Editing a minibinder against an Oceanobacillus recombinase family protein

The surface that the binder covered on its target, a recombinase family protein from Oceanobacillus, consisted of two helical stretches and a neighboring loop. It offered leucine, valine and phenylalanine side chains for hydrophobic packing, along with an asparagine and several positively charged residues. All structures and binding effects described here were computed, and none was measured.

Target sequence: MNIKKPRTGLLYTQRTIQPVENIVNIEDRIERFLKISNIKRLKTFSDIGYSNLMRPGLNELLKYLANTEENIDIVVVYSFDRLEREKRRINFVMPRLKKSVEDVIYIKNFPDRSEIYEEIREGSEISYFL

Starting binder sequence: EMDVYDLFWMILDAIEDDLDEAEKYAKQVAEREKKPGGLTKFEIEFFKDLIKYYEEVKKRKENQ

Predicted starting complex, target first:
């Protein structure tokens, strides 16, 4: 009976507007990933769409990290879109997140495989295909 | 009043394409920093990273 302590995590999702069935399927797959990875999700922050001026969900994630006294081990990032602007923002934010948390995982939405993932320790990105 | 994190994103979005626009938003962040309690420690460090990136791009473009 050696139960590994779950890592405490935050979830950030960014996506386009989609049919409810697709959203539910994506959310179910994310939940399964969190369970398999032994991650206790404390809070979810979300953004929908592509506004250049507004990322309220990401803003709230960063404010939460800056103000929380809770230990946060990991941030899980799901981004549906692969626009260059979104990659630039995430790539700029990633080093700051890694300074604040142990791990950051980036999950991509690919149509064929949802349970294959790689974990790269200590400030590395991890791609997990849903 | 605009969320300072939105100003950060406007700076970042403009850095590679329009340094004058990036500087415009950076000046707005700097004005908030002058106010007592204007930026948290995290926000100050984030802004420093943005300014470092801005300067790197500016230097690269001056050398082309």
């Amino acid at each position: 009976m050696n139960i590994k302590k779950p890592r405490t995590g935050l979830l950030y999702t960014q996506r386009t507007i989609q049919p409810v069935e697709n959203i539910v399927n994506i959310e179910d797959r994310i939940e399964r990933f969190l369970k398999i990875s032994n991650i206790k999700r404390l809070k979810t922050f979300s953004d929908i769409g592509y506004s250049n001026l507004m990322r309220p969900g990401l803003n709230e994630l960063l404010k939460y990290l800056a103000n929380t006294e809770e230990n946060i081990d990991i941030v899980v990032v799901y981004s549906f879109d692969r626009l260059e602007r979104e990659k630039r923002r995430i790539n700029f934010v990633m080093p700051r997140l890694k300074k604040s948390v142990e791990d950051v995982i980036y999950i991509k939405n690919f149509p064929d495989r949802s349970e294959i993932y790689e974990e790269i320790r200590e400030g590395s990105e991890i791609s997990y295909f849903l | 009043e605009m969320d300072v994190y939105d100003l950060f994103w406007m700076i970042l979005d403009a850095i590679e394409d329009d340094l004058d626009e990036a500087e415009k938003y950076a000046k707005q962040v700097a004005e908030r920093e002058k106010k007592p309690g204007g930026l948290t420690k995290f926000e100050i460090e984030f802004f420093k990273d943005l300014i470092k990136y801005y300067e790197e791009v500016k230097k690269r473009k001056e050398n082309q």

The 64-residue binder used its first and third helices to reach this surface. On helix 1, Tyr5, Asp6 and Trp9 gathered around target Asn59, while Leu12 and Asp13 lay near target Arg89. On helix 3, Phe42, Phe46, Asp49, Leu50 and Tyr53 covered the region around target Phe92 and Arg96. Each trial was compared with the parent sequence, meaning the best design up to that point.

In the first trial, Glu45Met/Leu50Lys reduced predicted binding. On helix 3, binder residue 45 only grazed target Arg96 before and after, and Lys50 lay against target Phe92 as the leucine had. Binder Phe46 even gained a contact with target Leu62. The contacts did not explain the loss, although a charged lysine may have been a poorer neighbor for the aromatic ring.

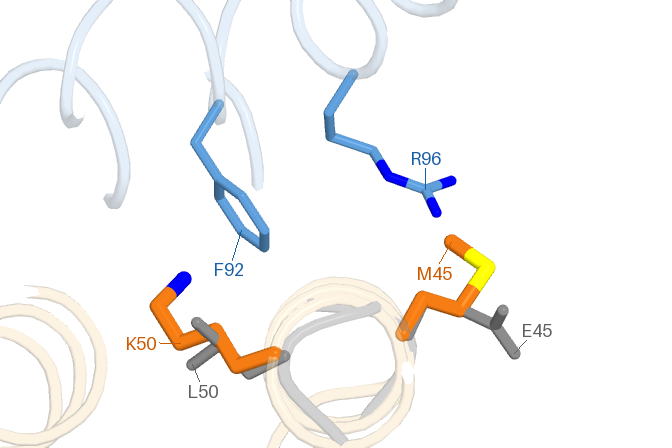
Binder edits Leu50Lys and Glu45Met are shown with target Phe92 and Arg96, with old side chains gray, new ones orange and target residues blue. Only one of the repeated predictions is pictured each time, with dashes for its possible hydrogen bonds; a bond that most other predictions lack is treated as absent in the text.

Engagement of the target by the Phe46Ser/Asp49Glu variant was predicted to wane. Binder Phe46 had rested against target Phe92, Val93 and Arg96, whereas the small, polar serine hardly reached that patch. Glu49 touched Arg96 without the aspartate's salt bridge, and binder positions 49 and 53 both lost contact with Phe92. Reduced hydrophobic coverage was a plausible cause.

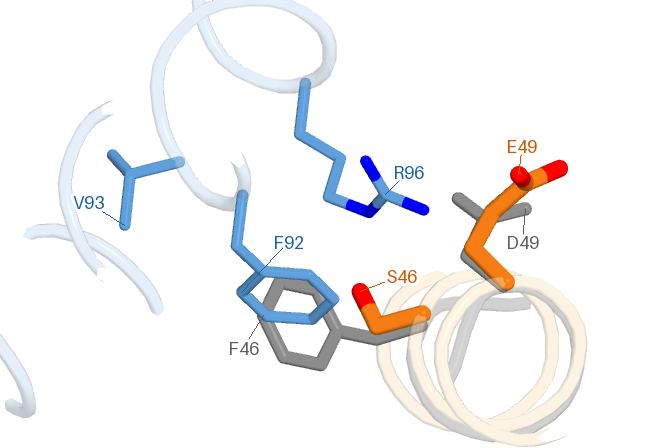
Binder edits Asp49Glu and Phe46Ser are shown with target Phe92, Val93 and Arg96.

Asp6Arg/Phe42Tyr was computed to be strongly affinity-reducing. In the parent sequence, Asp6 hydrogen-bonded to target Asn59, and Phe42 nestled among target Leu62, Ala66 and Arg96. The variant could not be placed reliably on the target, so its contacts were unknown. Adding a positive charge near a basic surface, or a hydroxyl in a largely nonpolar site, could each have been costly.

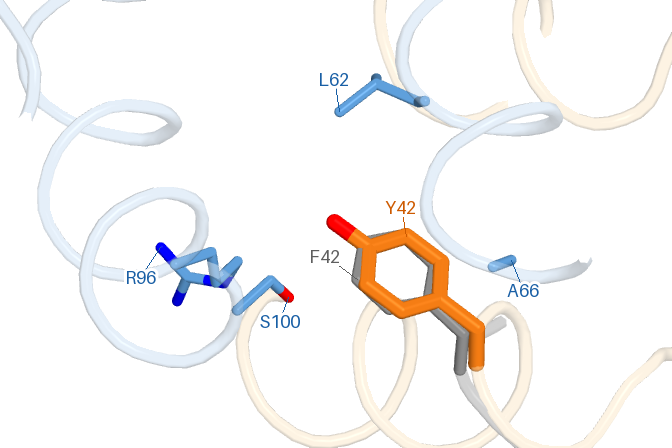
Binder edit Phe42Tyr is shown with target Leu62, Ala66, Arg96 and Ser100.

The complex bearing Tyr5Phe/Asp6Leu was expected to be far looser than that of the parent sequence. Binder Tyr5 had lain across target Asn59, Leu62 and Lys63, beside the hydrogen bond from Asp6. The edits stripped polar groups from adjacent positions on helix 1, but no dependable binding geometry emerged to show which loss mattered.

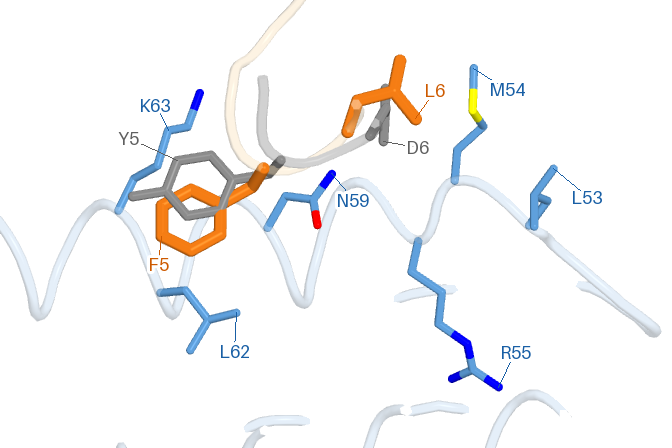
Binder edits Tyr5Phe and Asp6Leu are shown with target Leu53, Met54, Arg55, Asn59, Leu62 and Lys63.

After Asp6Glu/Glu45Asp, modelled binding declined. Both edits preserved charge and altered reach. The longer Glu6 touched target Met54 and gave up the hydrogen bond to Asn59, while the shorter Asp45 formed a salt bridge with target Arg96. A decline despite that new bridge suggested that negative charge alone was not enough at binder position 6.

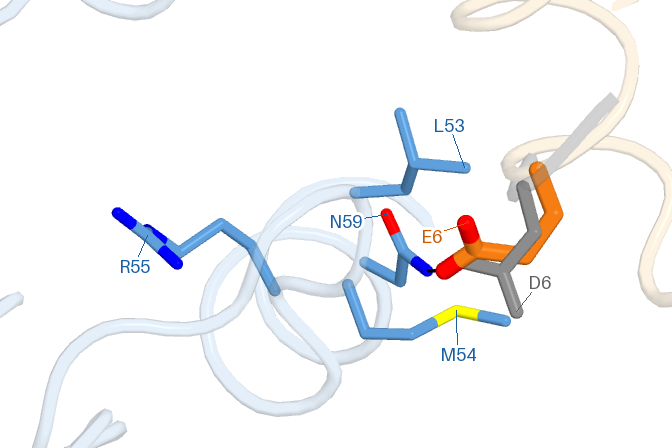
Binder edit Asp6Glu is shown with target Leu53, Met54, Arg55 and Asn59.

The Asp6Met/Asp17Trp variant engaged the target more weakly in the prediction. Binder Met6 likewise met target Met54 without bonding to Asn59. Farther along helix 1, Asp17 had only brushed target Arg88, and the tryptophan found no stable partner, so its large ring apparently offered nothing in compensation.

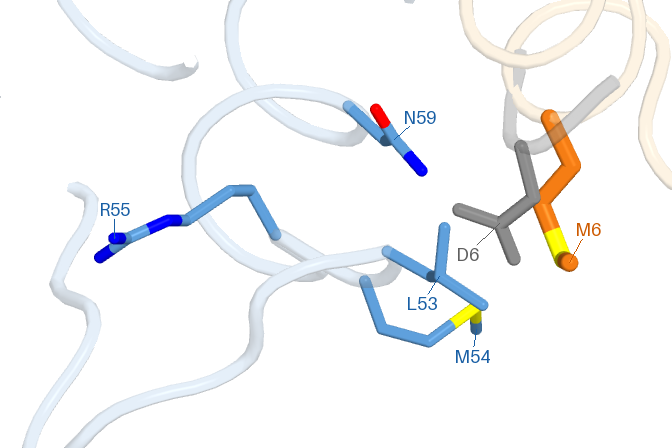
Binder edit Asp6Met is shown with target Leu53, Met54, Arg55 and Asn59.

Asp3Tyr/Asp13Tyr brought a large drop in predicted affinity. Binder Asp3, in a loop, had formed a salt bridge with target Lys63 while sitting near the like-charged Glu60. Binder Asp13 had paired with target Arg89 and touched Arg85. With no trustworthy model of the new complex, the effect of lost charge could not be separated from that of added bulk.

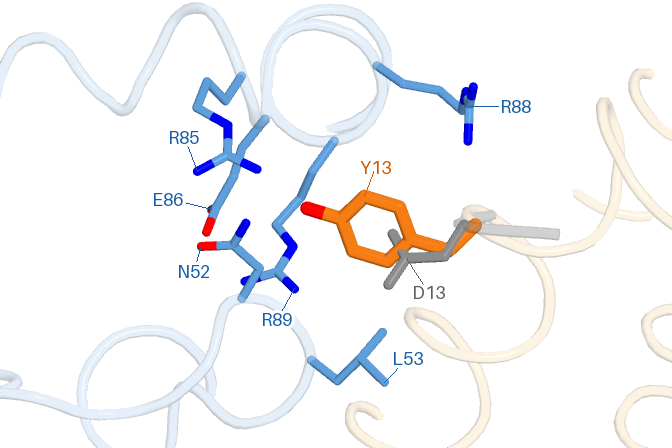
Binder edit Asp13Tyr is shown with target Asn52, Leu53, Arg85, Glu86, Arg88 and Arg89.

With Asp6Phe/Asp17Asn, the complex was predicted to be much looser. Binder Phe6 leaned on target Met54, but its ring could not replace the hydrogen bond to Asn59, and binder Asn17 made no lasting contact. Binder Phe42 also lost its packing against target Arg96, hinting that the disturbance had spread to helix 3.

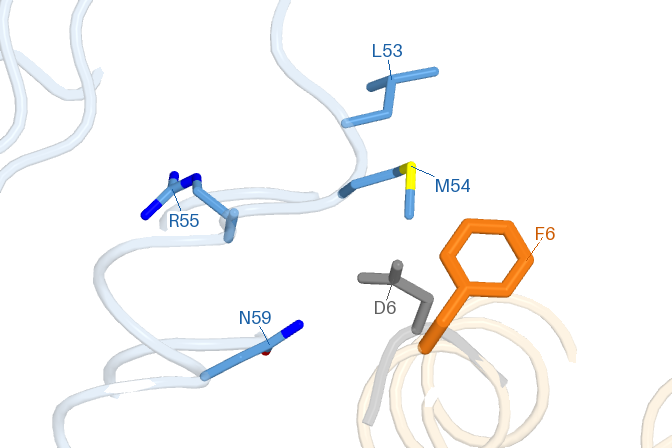
Binder edit Asp6Phe is shown with target Leu53, Met54, Arg55 and Asn59.

Computed binding after Asp6Glu/Phe42Tyr fell sharply, and the variant's position on the target was uncertain. The edits added only a methylene near target Asn59 and a hydroxyl near target Leu62 and Ala66. Because Asp6Glu had fared less badly alongside Glu45Asp, the tyrosine may have been poorly tolerated, although neither trial isolated it.

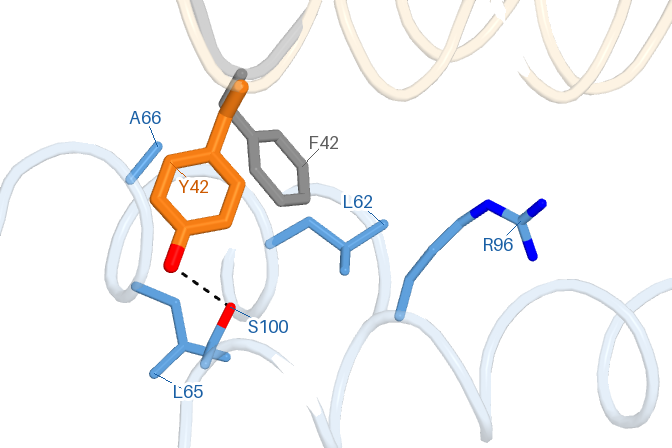
Binder edit Phe42Tyr is shown with target Leu62, Leu65, Ala66, Arg96 and Ser100.

Predicted engagement by the Asp6Pro/Phe46Tyr variant weakened. Binder Pro6 touched target Met54 and lacked the bond to Asn59. Binder Tyr46 kept target Phe92 but lost Val93 and Arg96, perhaps because its hydroxyl fitted poorly there. Elsewhere on the binder, Phe42 also parted from Arg96, while Asp13 gained a backbone hydrogen bond with target Arg88.

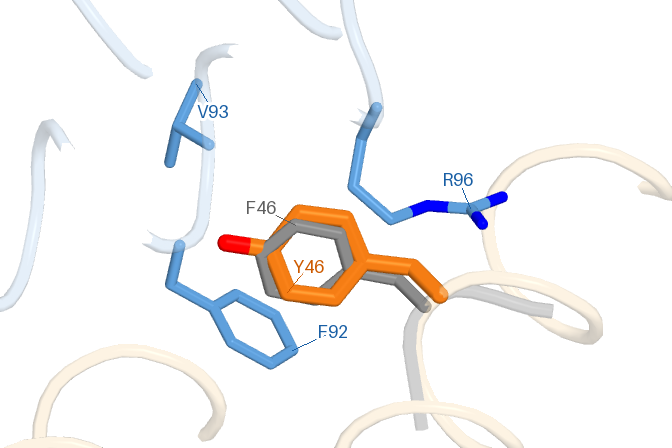
Binder edit Phe46Tyr is shown with target Phe92, Val93 and Arg96.

The prediction for Trp9Glu/Glu45Trp was a steep loss of affinity. Binder Trp9 had spanned target Leu58, Leu62, Arg89 and Val93 while hydrogen-bonding to Asn59. Glutamate kept a bond to Asn59, paired with Arg89 and reached the target loop from Leu53 to Arg55. Binder Trp45 lay on target Arg96 and Lys99, and binder Asp17 gained a salt bridge with target Arg88. However, binder Leu12 and Phe42 lost their respective contacts with target Arg89 and Arg96. The many new interactions probably could not repay the loss of hydrophobic packing between the target's helices.

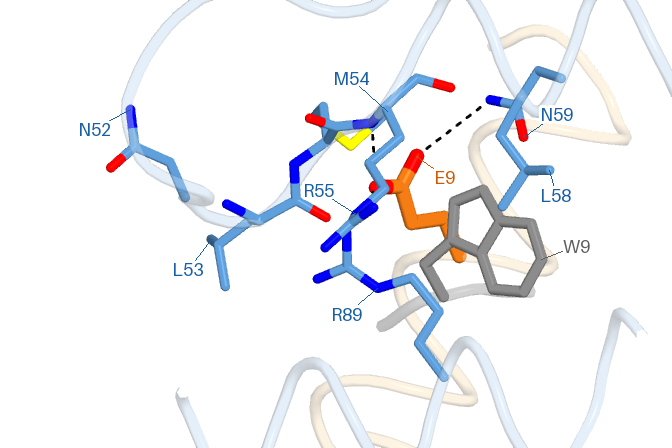
Binder edit Trp9Glu is shown with target Asn52, Leu53, Met54, Arg55, Leu58, Asn59 and Arg89.

The complex carrying Tyr5Gln/Trp9Thr was expected to be far weaker than that of the parent sequence. Both original rings had rested on target Leu62, and smaller, polar side chains would presumably cover it less well. No reliable bound arrangement was available to confirm this.

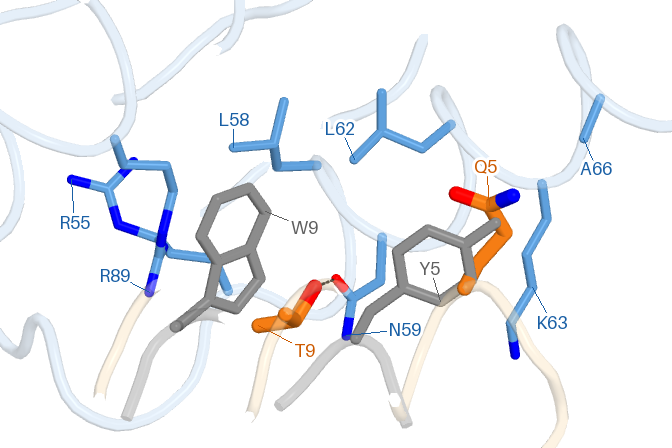
Binder edits Trp9Thr and Tyr5Gln are shown with target Arg55, Leu58, Asn59, Leu62, Lys63, Ala66 and Arg89.

Binding after Asp6Tyr/Met10Tyr was predicted to decrease. Binder Tyr10 preserved the methionine's contact with target Leu53, and binder Asp13 gained a backbone hydrogen bond with target Arg88. Tyr6, like every other replacement at that position whose contacts could be modelled, touched target Met54 and lost the bond to Asn59.

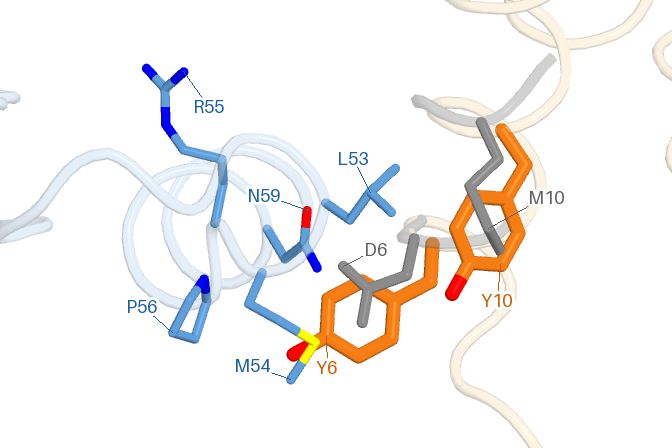
Binder edits Asp6Tyr and Met10Tyr are shown with target Leu53, Met54, Arg55, Pro56 and Asn59.

Engagement by the Leu12Met/Phe46Leu variant was predicted to intensify greatly. The flexible Met12 retained packing against target Arg88, Arg89 and Phe92 and added a backbone hydrogen bond with Arg88. Leu46 let go of Phe92 but, unlike serine or tyrosine, held target Val93 and Arg96. Binder Phe42 now reached Val93, Glu45 formed a salt bridge with Arg96, and Asp13 exchanged its contact with target Arg85 for a bridge to Arg88. Reshaping two side chains while keeping them nonpolar may have let both helices settle better, though neither edit could be credited alone. This variant became the parent sequence.

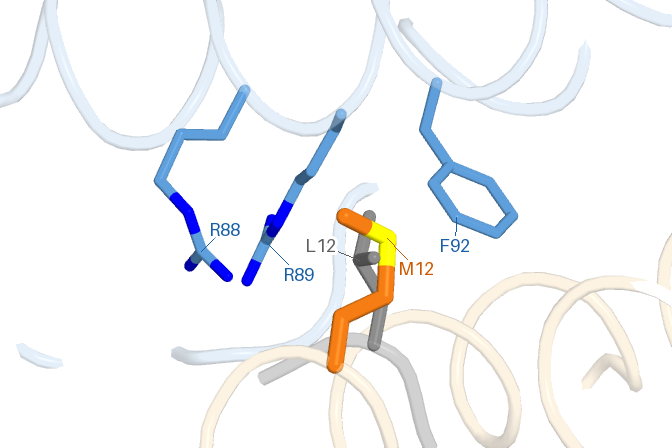
Binder edit Leu12Met is shown with target Arg88, Arg89 and Phe92.

Asp13Ser/Asp49Glu was computed to be affinity-enhancing. Binder Ser13 surrendered the salt bridges to target Arg88 and Arg89, while Glu49 kept the aspartate's packing against target Phe92 and Arg96 and its bridge to the latter. Binder Leu46 gained contact with Phe92, but Trp9 lost target Leu58 and Val93, and Met12 lost target Arg89. These contacts did not readily explain the gain. Asp49Glu had earlier been part of a weaker design with Phe46Ser, a reminder that a paired edit cannot be judged apart from its setting. Both edits were carried into the parent sequence.

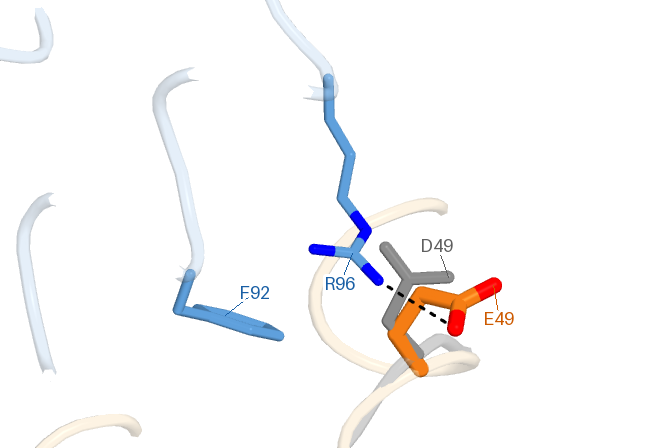
Binder edit Asp49Glu is shown with target Phe92 and Arg96.

The complex bearing Tyr5Met/Trp9Tyr was predicted to be far looser than that of this new parent sequence. Binder Tyr5 had covered target Asn59, Leu62 and Lys63, and Trp9 had combined a hydrogen bond to Asn59 with packing against Leu62 and Arg89. The variant could not be positioned with confidence. Since its new side chains were still fairly hydrophobic, the shapes of the original rings may have mattered.

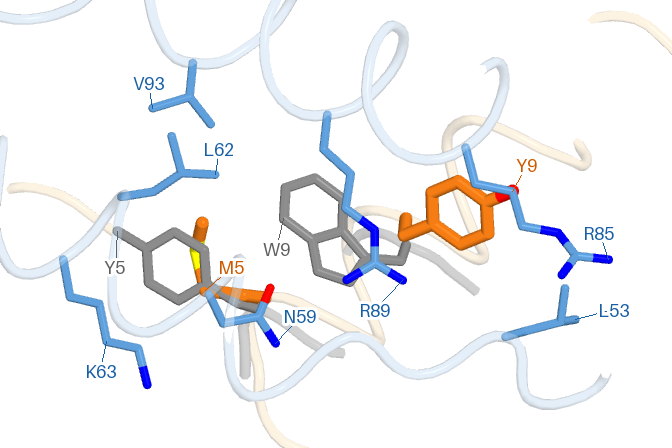
Binder edits Trp9Tyr and Tyr5Met are shown with target Leu53, Asn59, Leu62, Lys63, Arg85, Arg89 and Val93.

The best design overall carried Leu12Met/Asp13Ser/Phe46Leu/Asp49Glu. Its predicted binding was far better than that of the starting binder, and its interface was modelled with confidence.

Final binder sequence: EMDVYDLFWMIMSAIEDDLDEAEKYAKQVAEREKKPGGLTKFEIELFKELIKYYEEVKKRKENQ

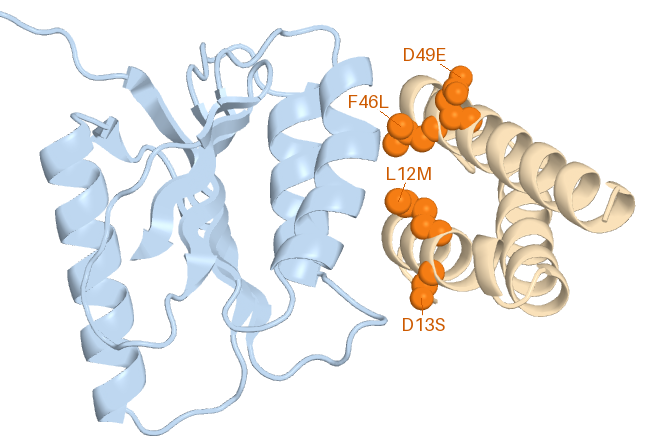
The whole final complex is shown with the target pale blue, the binder pale orange and the side chains that differ from the start as orange spheres.

On binder helix 1, the predictions favored keeping Tyr5, Asp6 and Trp9 around target Asn59 and Leu62: two aromatic rings for packing and a short acidic side chain for hydrogen bonding. In the final model, Asp6 bonded to both Asn59 and the backbone of target Arg55. Every pair of edits that disturbed this trio fared worse. Across target Phe92, Val93 and Arg96, the predictions favored nonpolar binder residues, namely Met12, Phe42, Leu46 and Leu50, with an acidic residue at position 49 to pair with Arg96. Salt bridges from binder position 13 appeared dispensable.

Although no edit was tested alone, the predictions argued against lengthening or neutralizing binder Asp6, shrinking Trp9, placing hydroxyl groups at positions 42 or 46, and putting lysine at position 50. They favored well-fitted hydrophobic packing and preserved hydrogen bonds to target Asn59 over simply adding salt bridges.